Mutating an antibody Fv against a Chloroflexota Uup domain protein

The target is the ABC transporter Uup C-terminal domain-containing protein from Chloroflexota.

Target sequence: MKRRTRPDPEPPVPEPLPDLPSNPAERAQAYQQTVLQYEALDQQIDALLQSSGGRTEDLSDEAFVRYRELADLRDLTYNRMKALERGLFDEV

Starting Fv, numbered sequentially along each chain: VH: EVQLVESGGGLVQPGGSLRLSCAASGFSFSFFYIHWVRQAPGKGLEWVASIHDFVNVKYYADSVKGRFTISADTSKNTAYLQMNSLRAEDTAVYYCARKGVTDDGTYLVYWGQGTLVTVSS VL: DIQMTQSPSSLSASVGDRVTITCRASQSIRSVLAWYQQKPGKAPKLLIYSASTLESGVPSRFSGSRSGTDFTLTISSLQPEDFATYYCQQYMTTPMLTFGQGTKVEIK

Predicted complex (target, then binder):
């Protein structure tokens, strides 16, 4: 077994997502807002990485925690976006 | 001006329930983690729970998991902490708190004044 | 879980003294540590973040440093308004947070 450098603590595991809006207009509105939030998070991550030359290992300690928070939020937002998208096309 | 105001504290018997509110003003609640931090009399600070309303994620300390539920009402710009199966060790002042502006990291800049919860026979 | 161990739990000091408070993390948190000041009946107030960066409006007599998992808050010349309880807090596992037990600084 390879001896490892003490790694950074693992981020917490969130609770499962609740039920999505069932009203089609509310679901479509939620989808649009979620896409906009995803794009905003992605832009913030890109800006953060550009300030460090594009490498996460070059981030300051504070920027590293900020990056992890943004990446987690982007992943959660992506999952919500895909769940909303499926619901929109699954309704008859 | 960013403000957080806690309410809903009081005296309750062991095994009872109480709901705390954290009313926010001066900012849109949904785009920040809101944290609950408690402090037992004469003791230190203890993180309790956190919520991010927009992405609808929730986190709990092990000491309260399964008994406390954090939630939010976006239309009222308010977070809630539903506390069930209360125990004597839950006696504390409960604060809600928020980090600074989005680029500052996750340390807590804004705190409410706190609301006292007493769990006693 | 990350545990934060603060020492001492209390200390007595006179105005003008140099005061040092130590906080040790049970595992690496890099420099991702904040210091808070709390006076009786009040909410905590942020003093330092990123181990050594002063929050806006915090007097320069406060400073923070890090050596590995050991963090230090220093008050270079204690003032009457500095008698309070001080807490360290890690935010490496944000949004899960961990506070030290606190250090009460009392008048001698």
């Amino acid at each position: 077994m390879k001896r490892r450098t003490r790694p950074d603590p693992e981020p917490p595991v969130p609770e499962p997502l609740p039920d999505l809006p069932s009203n089609p207009a509310e679901r479509a509105q939620a989808y649009q807002q979620t896409v906009l939030q995803y794009e905003a998070l992605d832009q913030q991550i890109d800006a953060l990485l550009q300030s460090s030359g594009g490498r996460t290992e070059d981030l300051s300690d504070e920027a590293f925690v900020r990056y992890r928070e943004l990446a987690d939020l982007r992943d959660l937002t992506y999952n919500r976006m895909k769940a909303l998208e499926r619901g929109l096309f699954d309704e008859v | 001006e960013v403000q957080l105001v806690e309410s809903g504290g009081g005296l309750v018997q062991p095994g009872g329930s109480l709901r705390l509110s954290c009313a926010a003003s001066g900012f849109s609640f949904s785009f920040f983690y809101i944290h609950w931090v408690r402090q037992a009399p004469g003791k230190g600070l203890e993180w309790v729970a956190s919520i991010h309303d927009f992405v609808n994620v929730k986190y709990y300390a092990d000491s309260v998991k399964g008994r406390f539920t954090i939630s939010a009402d976006t239309s009222k710009n308010t977070a809630y902490l539903q506390m069930n199966s209360l125990r004597a060790e839950d006696t504390a002042v409960y604060y809600c708190a928020r980090k600074g502006v989005t680029d500052d990291g996750t340390y807590l800049v804004y705190w409410g004044q706190g609301t006292l919860v007493t769990v006693s026979s | 879980d990350i545990q934060m161990t603060q020492s001492p739990s209390s200390l007595s000091a006179s105005v003008g003294d140099r005061v040092t408070i130590t906080c040790r993390a049970s595992q690496s948190i890099r420099s991702v540590l904040a210091w808070y000041q709390q006076k009786p009946g009040k909410a905590p107030k942020l003093l330092i973040y990123s181990a050594s960066t002063l929050e806006s409006g915090v007097p320069s007599r406060f400073s923070g440093s890090r050596s590995g998992t050991d963090f230090t808050l220093t008050i270079s010349s204690l003032q009457p308004e500095d008698f309070a309880t001080y807490y360290c807090q890690q935010y490496m596992t944000t949004p899960m947070l961990t506070f030290g037990q606190g250090t009460k600084v009392e008048i001698k």

All structures and effects here are computed from predicted models of the interface, not measured.

Mutant 1. VH V101Y puts a large aromatic in CDR-H3, where the valine has no consistent contact with the target. Predicted binding strength seems far lower than for the starting design, which remains the template. The mutant has no reliable docking geometry, so contacts can't explain the drop.

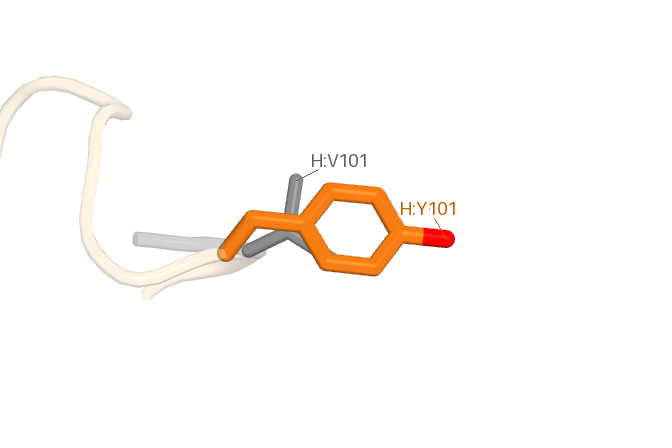
VH V101Y, with the old side chain gray and the new one orange; target residues, blue in other close-ups, are too distant to be drawn. Throughout, dashed lines are the polar contacts of just the one model drawn; some don't hold up in repeat predictions, and the text doesn't count them.

Mutant 2. VH Y59F/D103S/D104K changes a tyrosine lying against target P12 and P14, an aspartate salt-bridged to target R66, and an aspartate grazing target E62. After these mutations, the predicted affinity is lower. No dependable pose emerges. Losing the salt bridge or the tyrosine hydroxyl could matter, but the effects can't be separated.

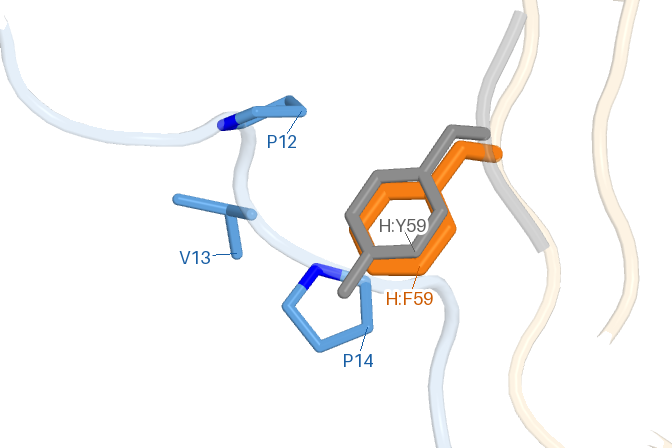
VH Y59F with target P12, V13 and P14.

Mutant 3. VH T102V/D103Y comes with VL V32I. In the template, VH T102 has a backbone hydrogen bond to target R66, VH D103 pairs with that arginine, and VL V32 rests on target D61 and V65. In terms of predicted binding, the mutant is about on par with the template, which is kept. The pose shifts: VH V102 disengages, VH Y103 meets target L70, and VL I32 retains only target V65. VL S50 and Y91 both let go of target E62. New hydrophobic packing may offset the lost polar bonds.

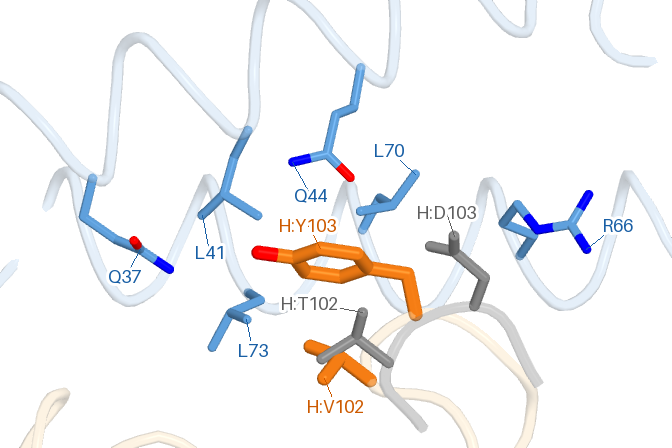
VH T102V/D103Y with target Q37, L41, Q44, R66, L70 and L73, the old binder overlaid on the new pose.

Mutant 4. VH K58N/T106N comes with VL T94R. VH K58 leans on target E15, VH T106 skims target E62, V65 and E69, and VL T94 just reaches target V65. Once these mutations are in, binding is expected to decrease sharply. The model can't place this mutant with confidence. A long, charged arginine may fit poorly in the threonine's space, though either VH change could also be responsible.

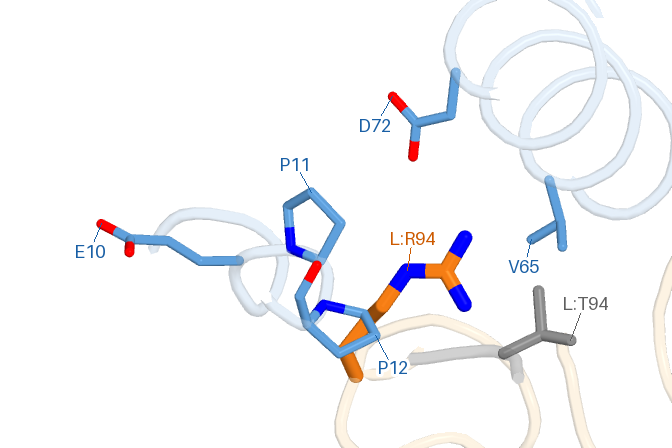
VL T94R overlaid on the earlier pose, with target E10, P11, P12, V65 and D72.

Mutant 5. VH F31W comes with VL R30K/Y91W. VH F31 brushes target Q37. VL R30 forms salt bridges with target D8 and D61 and touches target F64, while VL Y91 hydrogen-bonds to target E62. The prediction flags a possible affinity loss, with no trustworthy pose to inspect. Lysine keeps the charge but lacks arginine's broad guanidinium group, and tryptophan lacks tyrosine's hydroxyl, so both may suit these acidic partners less well.

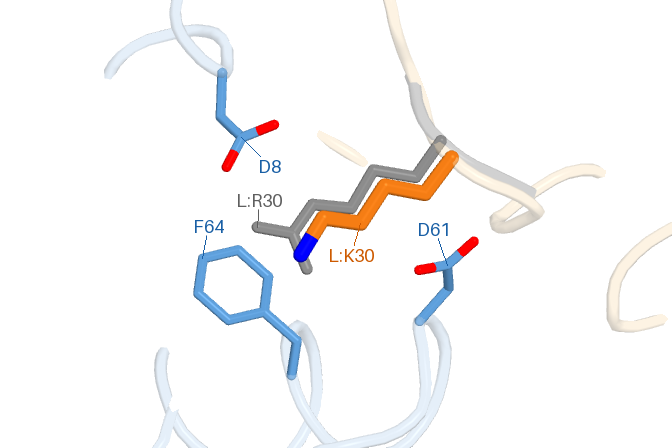
VL R30K overlaid on the earlier pose, with target D8, D61 and F64.

Mutant 6. VH F31N replaces the CDR-H1 phenylalanine that brushes target Q37 with a small polar residue. Predicted binding strength seems far higher, and this becomes the template. VH N31 itself makes no lasting contact. Elsewhere, VH F54 gains a backbone hydrogen bond to target Q37, and VL S50 settles against target E62. VH V55, VH N56 and VL S31 lose their packing against target L76, P18 and D61, respectively. The benefit looks indirect: removing a bulky, little-used ring may let neighbouring CDR-H2 seat better.

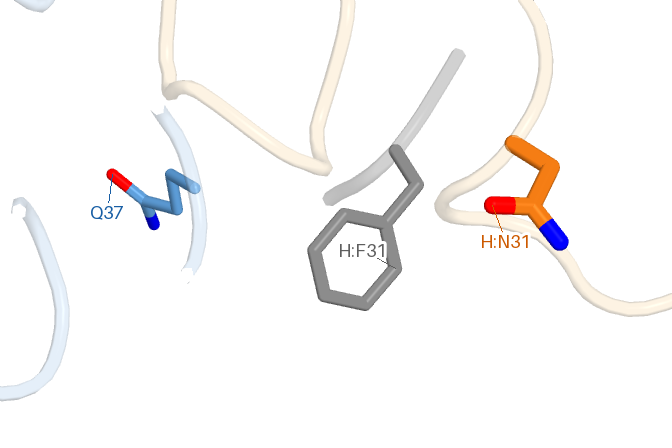
VH F31N with target Q37.

Mutant 7. VH Y59F comes with VL Y91V/T94I. VH Y59 now lies along target P12, V13 and P14, VL Y91 hydrogen-bonds to target E62, and VL T94 lightly touches target P11, P12 and V65. After these mutations, the computed affinity is much lower, and the pose is uncertain. Each change removes a hydroxyl. The one bonded to target E62 is a natural suspect, but it isn't tested alone.

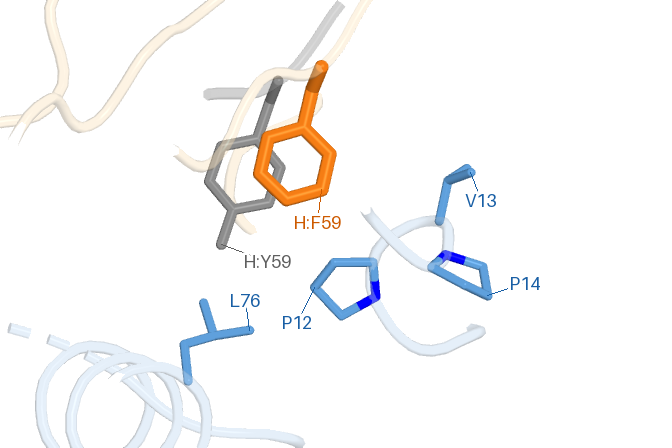
VH Y59F with target P12, V13, P14 and L76.

Mutant 8. VL M92Y changes a CDR-L3 methionine that contacts target D8, P9 and F64 and has a backbone hydrogen bond to target R68. In terms of modelled binding, the mutant is far inferior to the template. The tyrosine keeps the backbone bond, adds another hydrogen bond to target R68 and packs against target F64, V65 and R68, but leaves target D8 and P9. VH V55 gains target L73. Meanwhile VL R30 loses its salt bridge to target D8, and VH V57 and K58 lose target P14 and E15. Extra helix contact apparently doesn't repay a looser hold on the target's proline-rich loop.

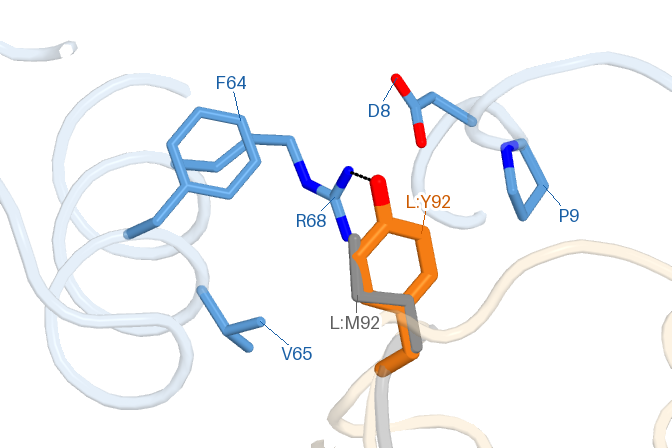
VL M92Y with target D8, P9, F64, V65 and R68.

Mutant 9. VH N56I comes with VL Q27Y/S50R. VH N56 grazes target L17 and P18, VL Q27 grazes target P9, and VL S50 hydrogen-bonds to target E62. With these in place, binding is expected to decrease relative to the template. VH I56 only skims target L17, VL Y27 packs against target P9, and VL R50 forms a salt bridge with target E62. VH V55 picks up target L73, while VL S31 loses a hydrogen bond to target D61. The contacts don't readily explain the result, though a new salt bridge need not repay the cost of desolvating its charges.

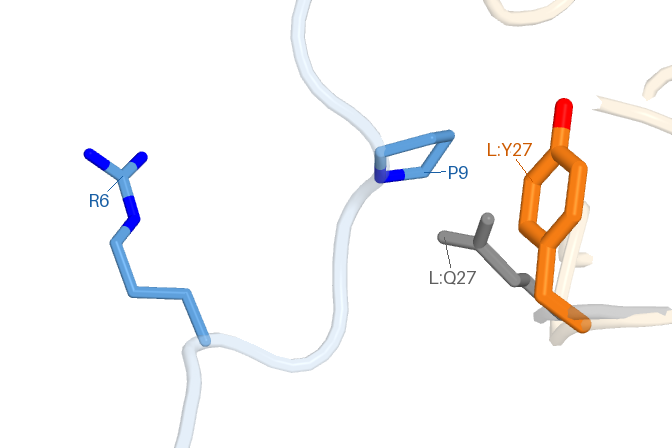
VL Q27Y with target R6 and P9.

Mutant 10. VL T94Y enlarges a CDR-L3 residue in glancing contact with target P11, P12 and V65. The prediction flags a possible large affinity loss. The tyrosine reaches target E69, VH Y33 and V55 gain target L73, and VH N56 regains target P18. However, VL T93, VL P95 and VH V57 come off target P9, P12 and P14, respectively. The ring may be prying the binder away from that part of the loop.

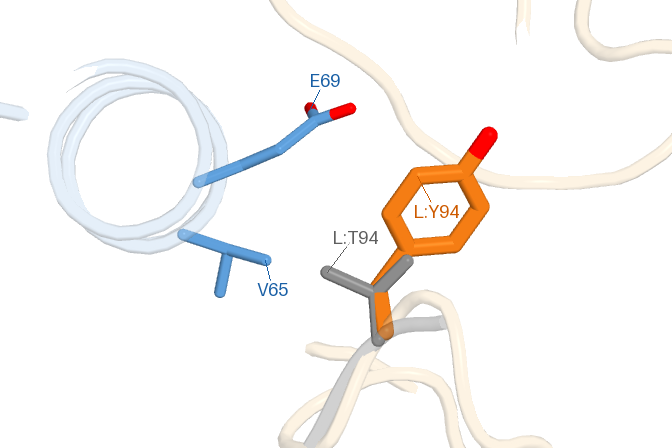
VL T94Y with target V65 and E69.

Mutant 11. VL P95L replaces the CDR-L3 proline resting on target P12. Computed binding strength seems far lower than for the template. No convincing pose is found, but proline restricts the backbone and may hold CDR-L3 in shape.

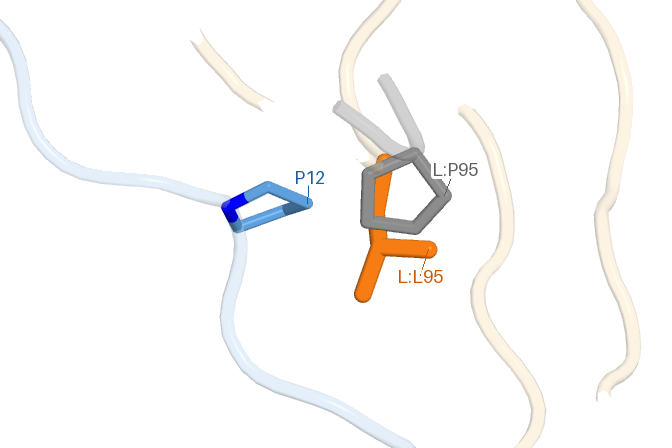
VL P95L overlaid on the earlier pose, with target P12.

Mutant 12. VH F32Y/H52Y comes with VL M92Y. VH F32 has no consistent contact, VH H52 sits against target L73, and VL M92 touches target D8, P9, F64 and R68. After these mutations, the predicted affinity is higher, and all three join the template. VH Y32 stays out of contact, while VH Y52 keeps target L73, now joined by VH Y33. This time VL Y92 spans loop and helix, packing against target D8, P9, F64, V65 and R68, with a hydrogen bond to D8 and the backbone bond to R68. VL T94 gains a hydrogen bond to target E69, although VH V57 and VL P95 lose packing against target P14 and P12. Since VL M92Y alone fares badly, one or both VH changes probably help, perhaps by positioning the tyrosine to reach the loop.

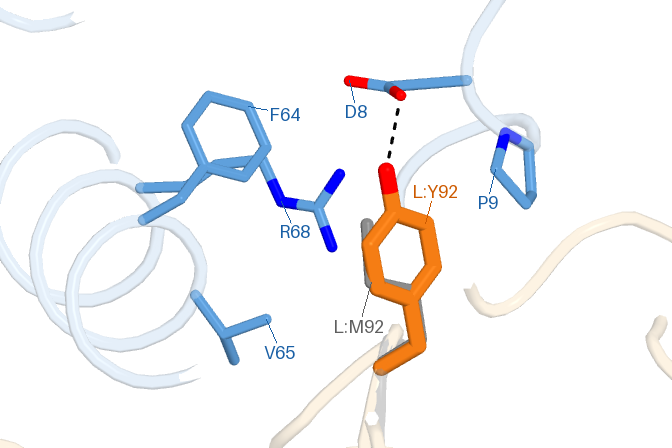
VL M92Y in the combined mutant, with target D8, P9, F64, V65 and R68.

Mutant 13. VH F54L changes a CDR-H2 residue that covers target Q37 and A40 and has a backbone hydrogen bond to Q37. For predicted binding, this makes the binder far inferior to the template. Leucine keeps the interactions with target Q37 but trades A40 for L41. VH V55, VH D104 and VL S31 gain packing against target T77, E62 and D61, respectively, without rescuing it. A flat ring presumably fits this helix surface better than a branched side chain.

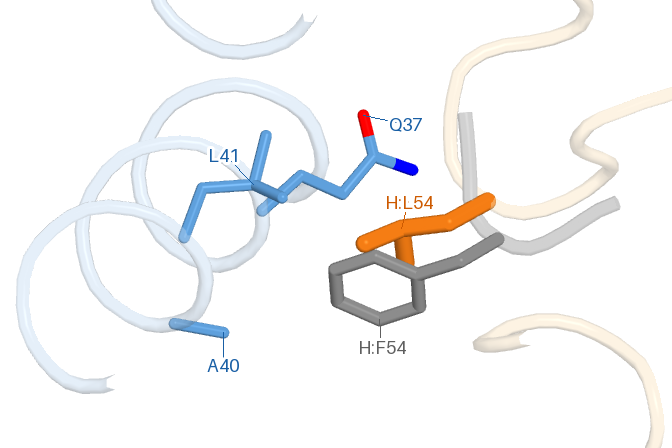
VH F54L with target Q37, A40 and L41.

Mutant 14. VL P95S puts a small polar residue in place of the proline, which now only grazes target P12. Once it is introduced, binding is expected to decrease steeply, and the pose is unresolved. With leucine and serine both faring poorly, proline's backbone constraint likely matters more than its direct contact.

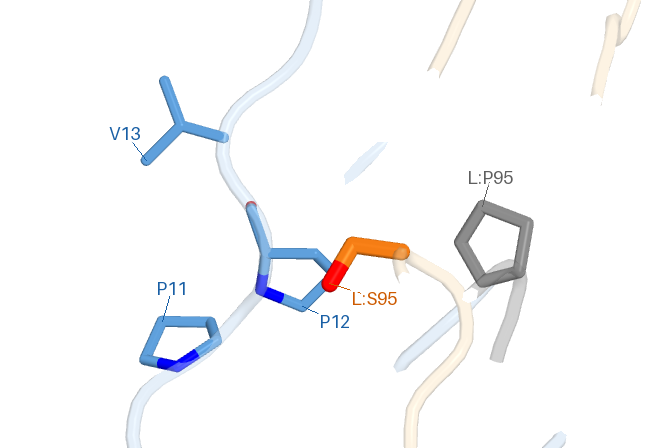
VL P95S overlaid on the earlier pose, with target P11, P12 and V13.

Mutant 15. VH Y59K comes with VL R30Y/S31R. VH Y59 lines target P12 through P14, VL R30 pairs with target D8 and contacts target D61 and F64, and VL S31 hydrogen-bonds to target D61. The prediction flags a possible large affinity loss. There is no reliable pose, but giving up both ring-on-proline packing and a salt bridge is a plausible cause.

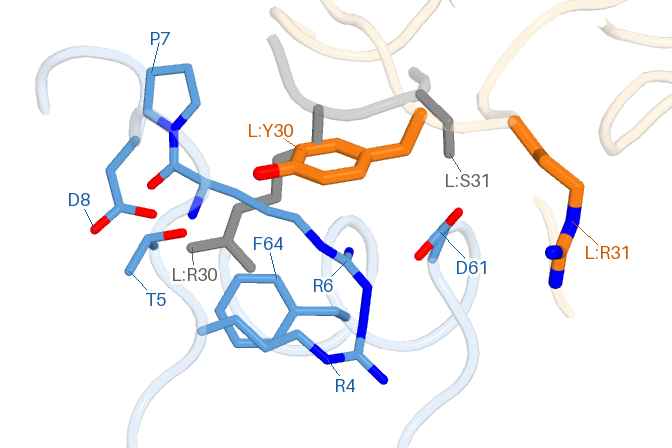
VL R30Y/S31R with target R4, T5, R6, P7, D8, D61 and F64.

The best design overall is mutant 12, carrying VH F31N/F32Y/H52Y and VL M92Y. It is predicted to bind far better than the start, with moderate confidence in the modelled interface.

Final sequence: VH: EVQLVESGGGLVQPGGSLRLSCAASGFSFSNYYIHWVRQAPGKGLEWVASIYDFVNVKYYADSVKGRFTISADTSKNTAYLQMNSLRAEDTAVYYCARKGVTDDGTYLVYWGQGTLVTVSS VL: DIQMTQSPSSLSASVGDRVTITCRASQSIRSVLAWYQQKPGKAPKLLIYSASTLESGVPSRFSGSRSGTDFTLTISSLQPEDFATYYCQQYYTTPMLTFGQGTKVEIK

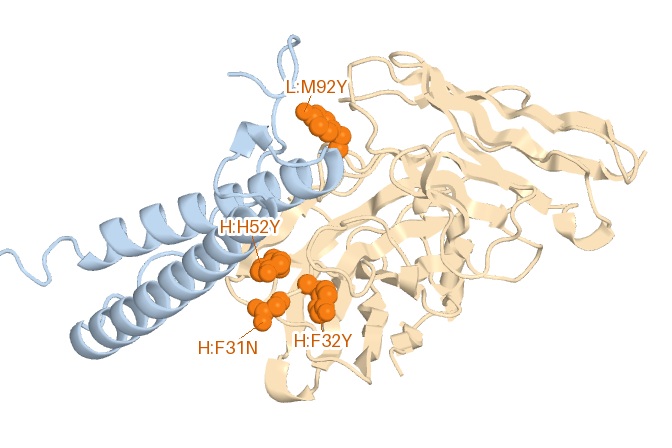
The final complex, with the target pale blue, the binder pale orange and side chains that differ from the start as orange spheres.

The predictions favor a binder that holds the target's proline-rich loop and its helices together. On the loop, that means an aromatic at VH 59 along target P12 through P14, a backbone bond from VH K58 to target E15, and arginine at VL 30 for target D8. On the helices, they favor phenylalanine at VH 54 over target Q37 and A40, and tyrosines at VH 33 and 52 around target L73. Hydroxyl-bearing VL S31, S50, Y91 and T94 bond to the acidic target residues D61, E62 and E69. Tyrosine at VL 92 links loop and helix, but is favored only alongside VH F32Y/H52Y.

Behind these contacts, the predictions favor a small polar asparagine at VH 31 and proline at VL 95. They argue against bulk at VL 94, leucine at VH 54, and mutations that gain helix contacts while releasing the loop around target D8 and P9.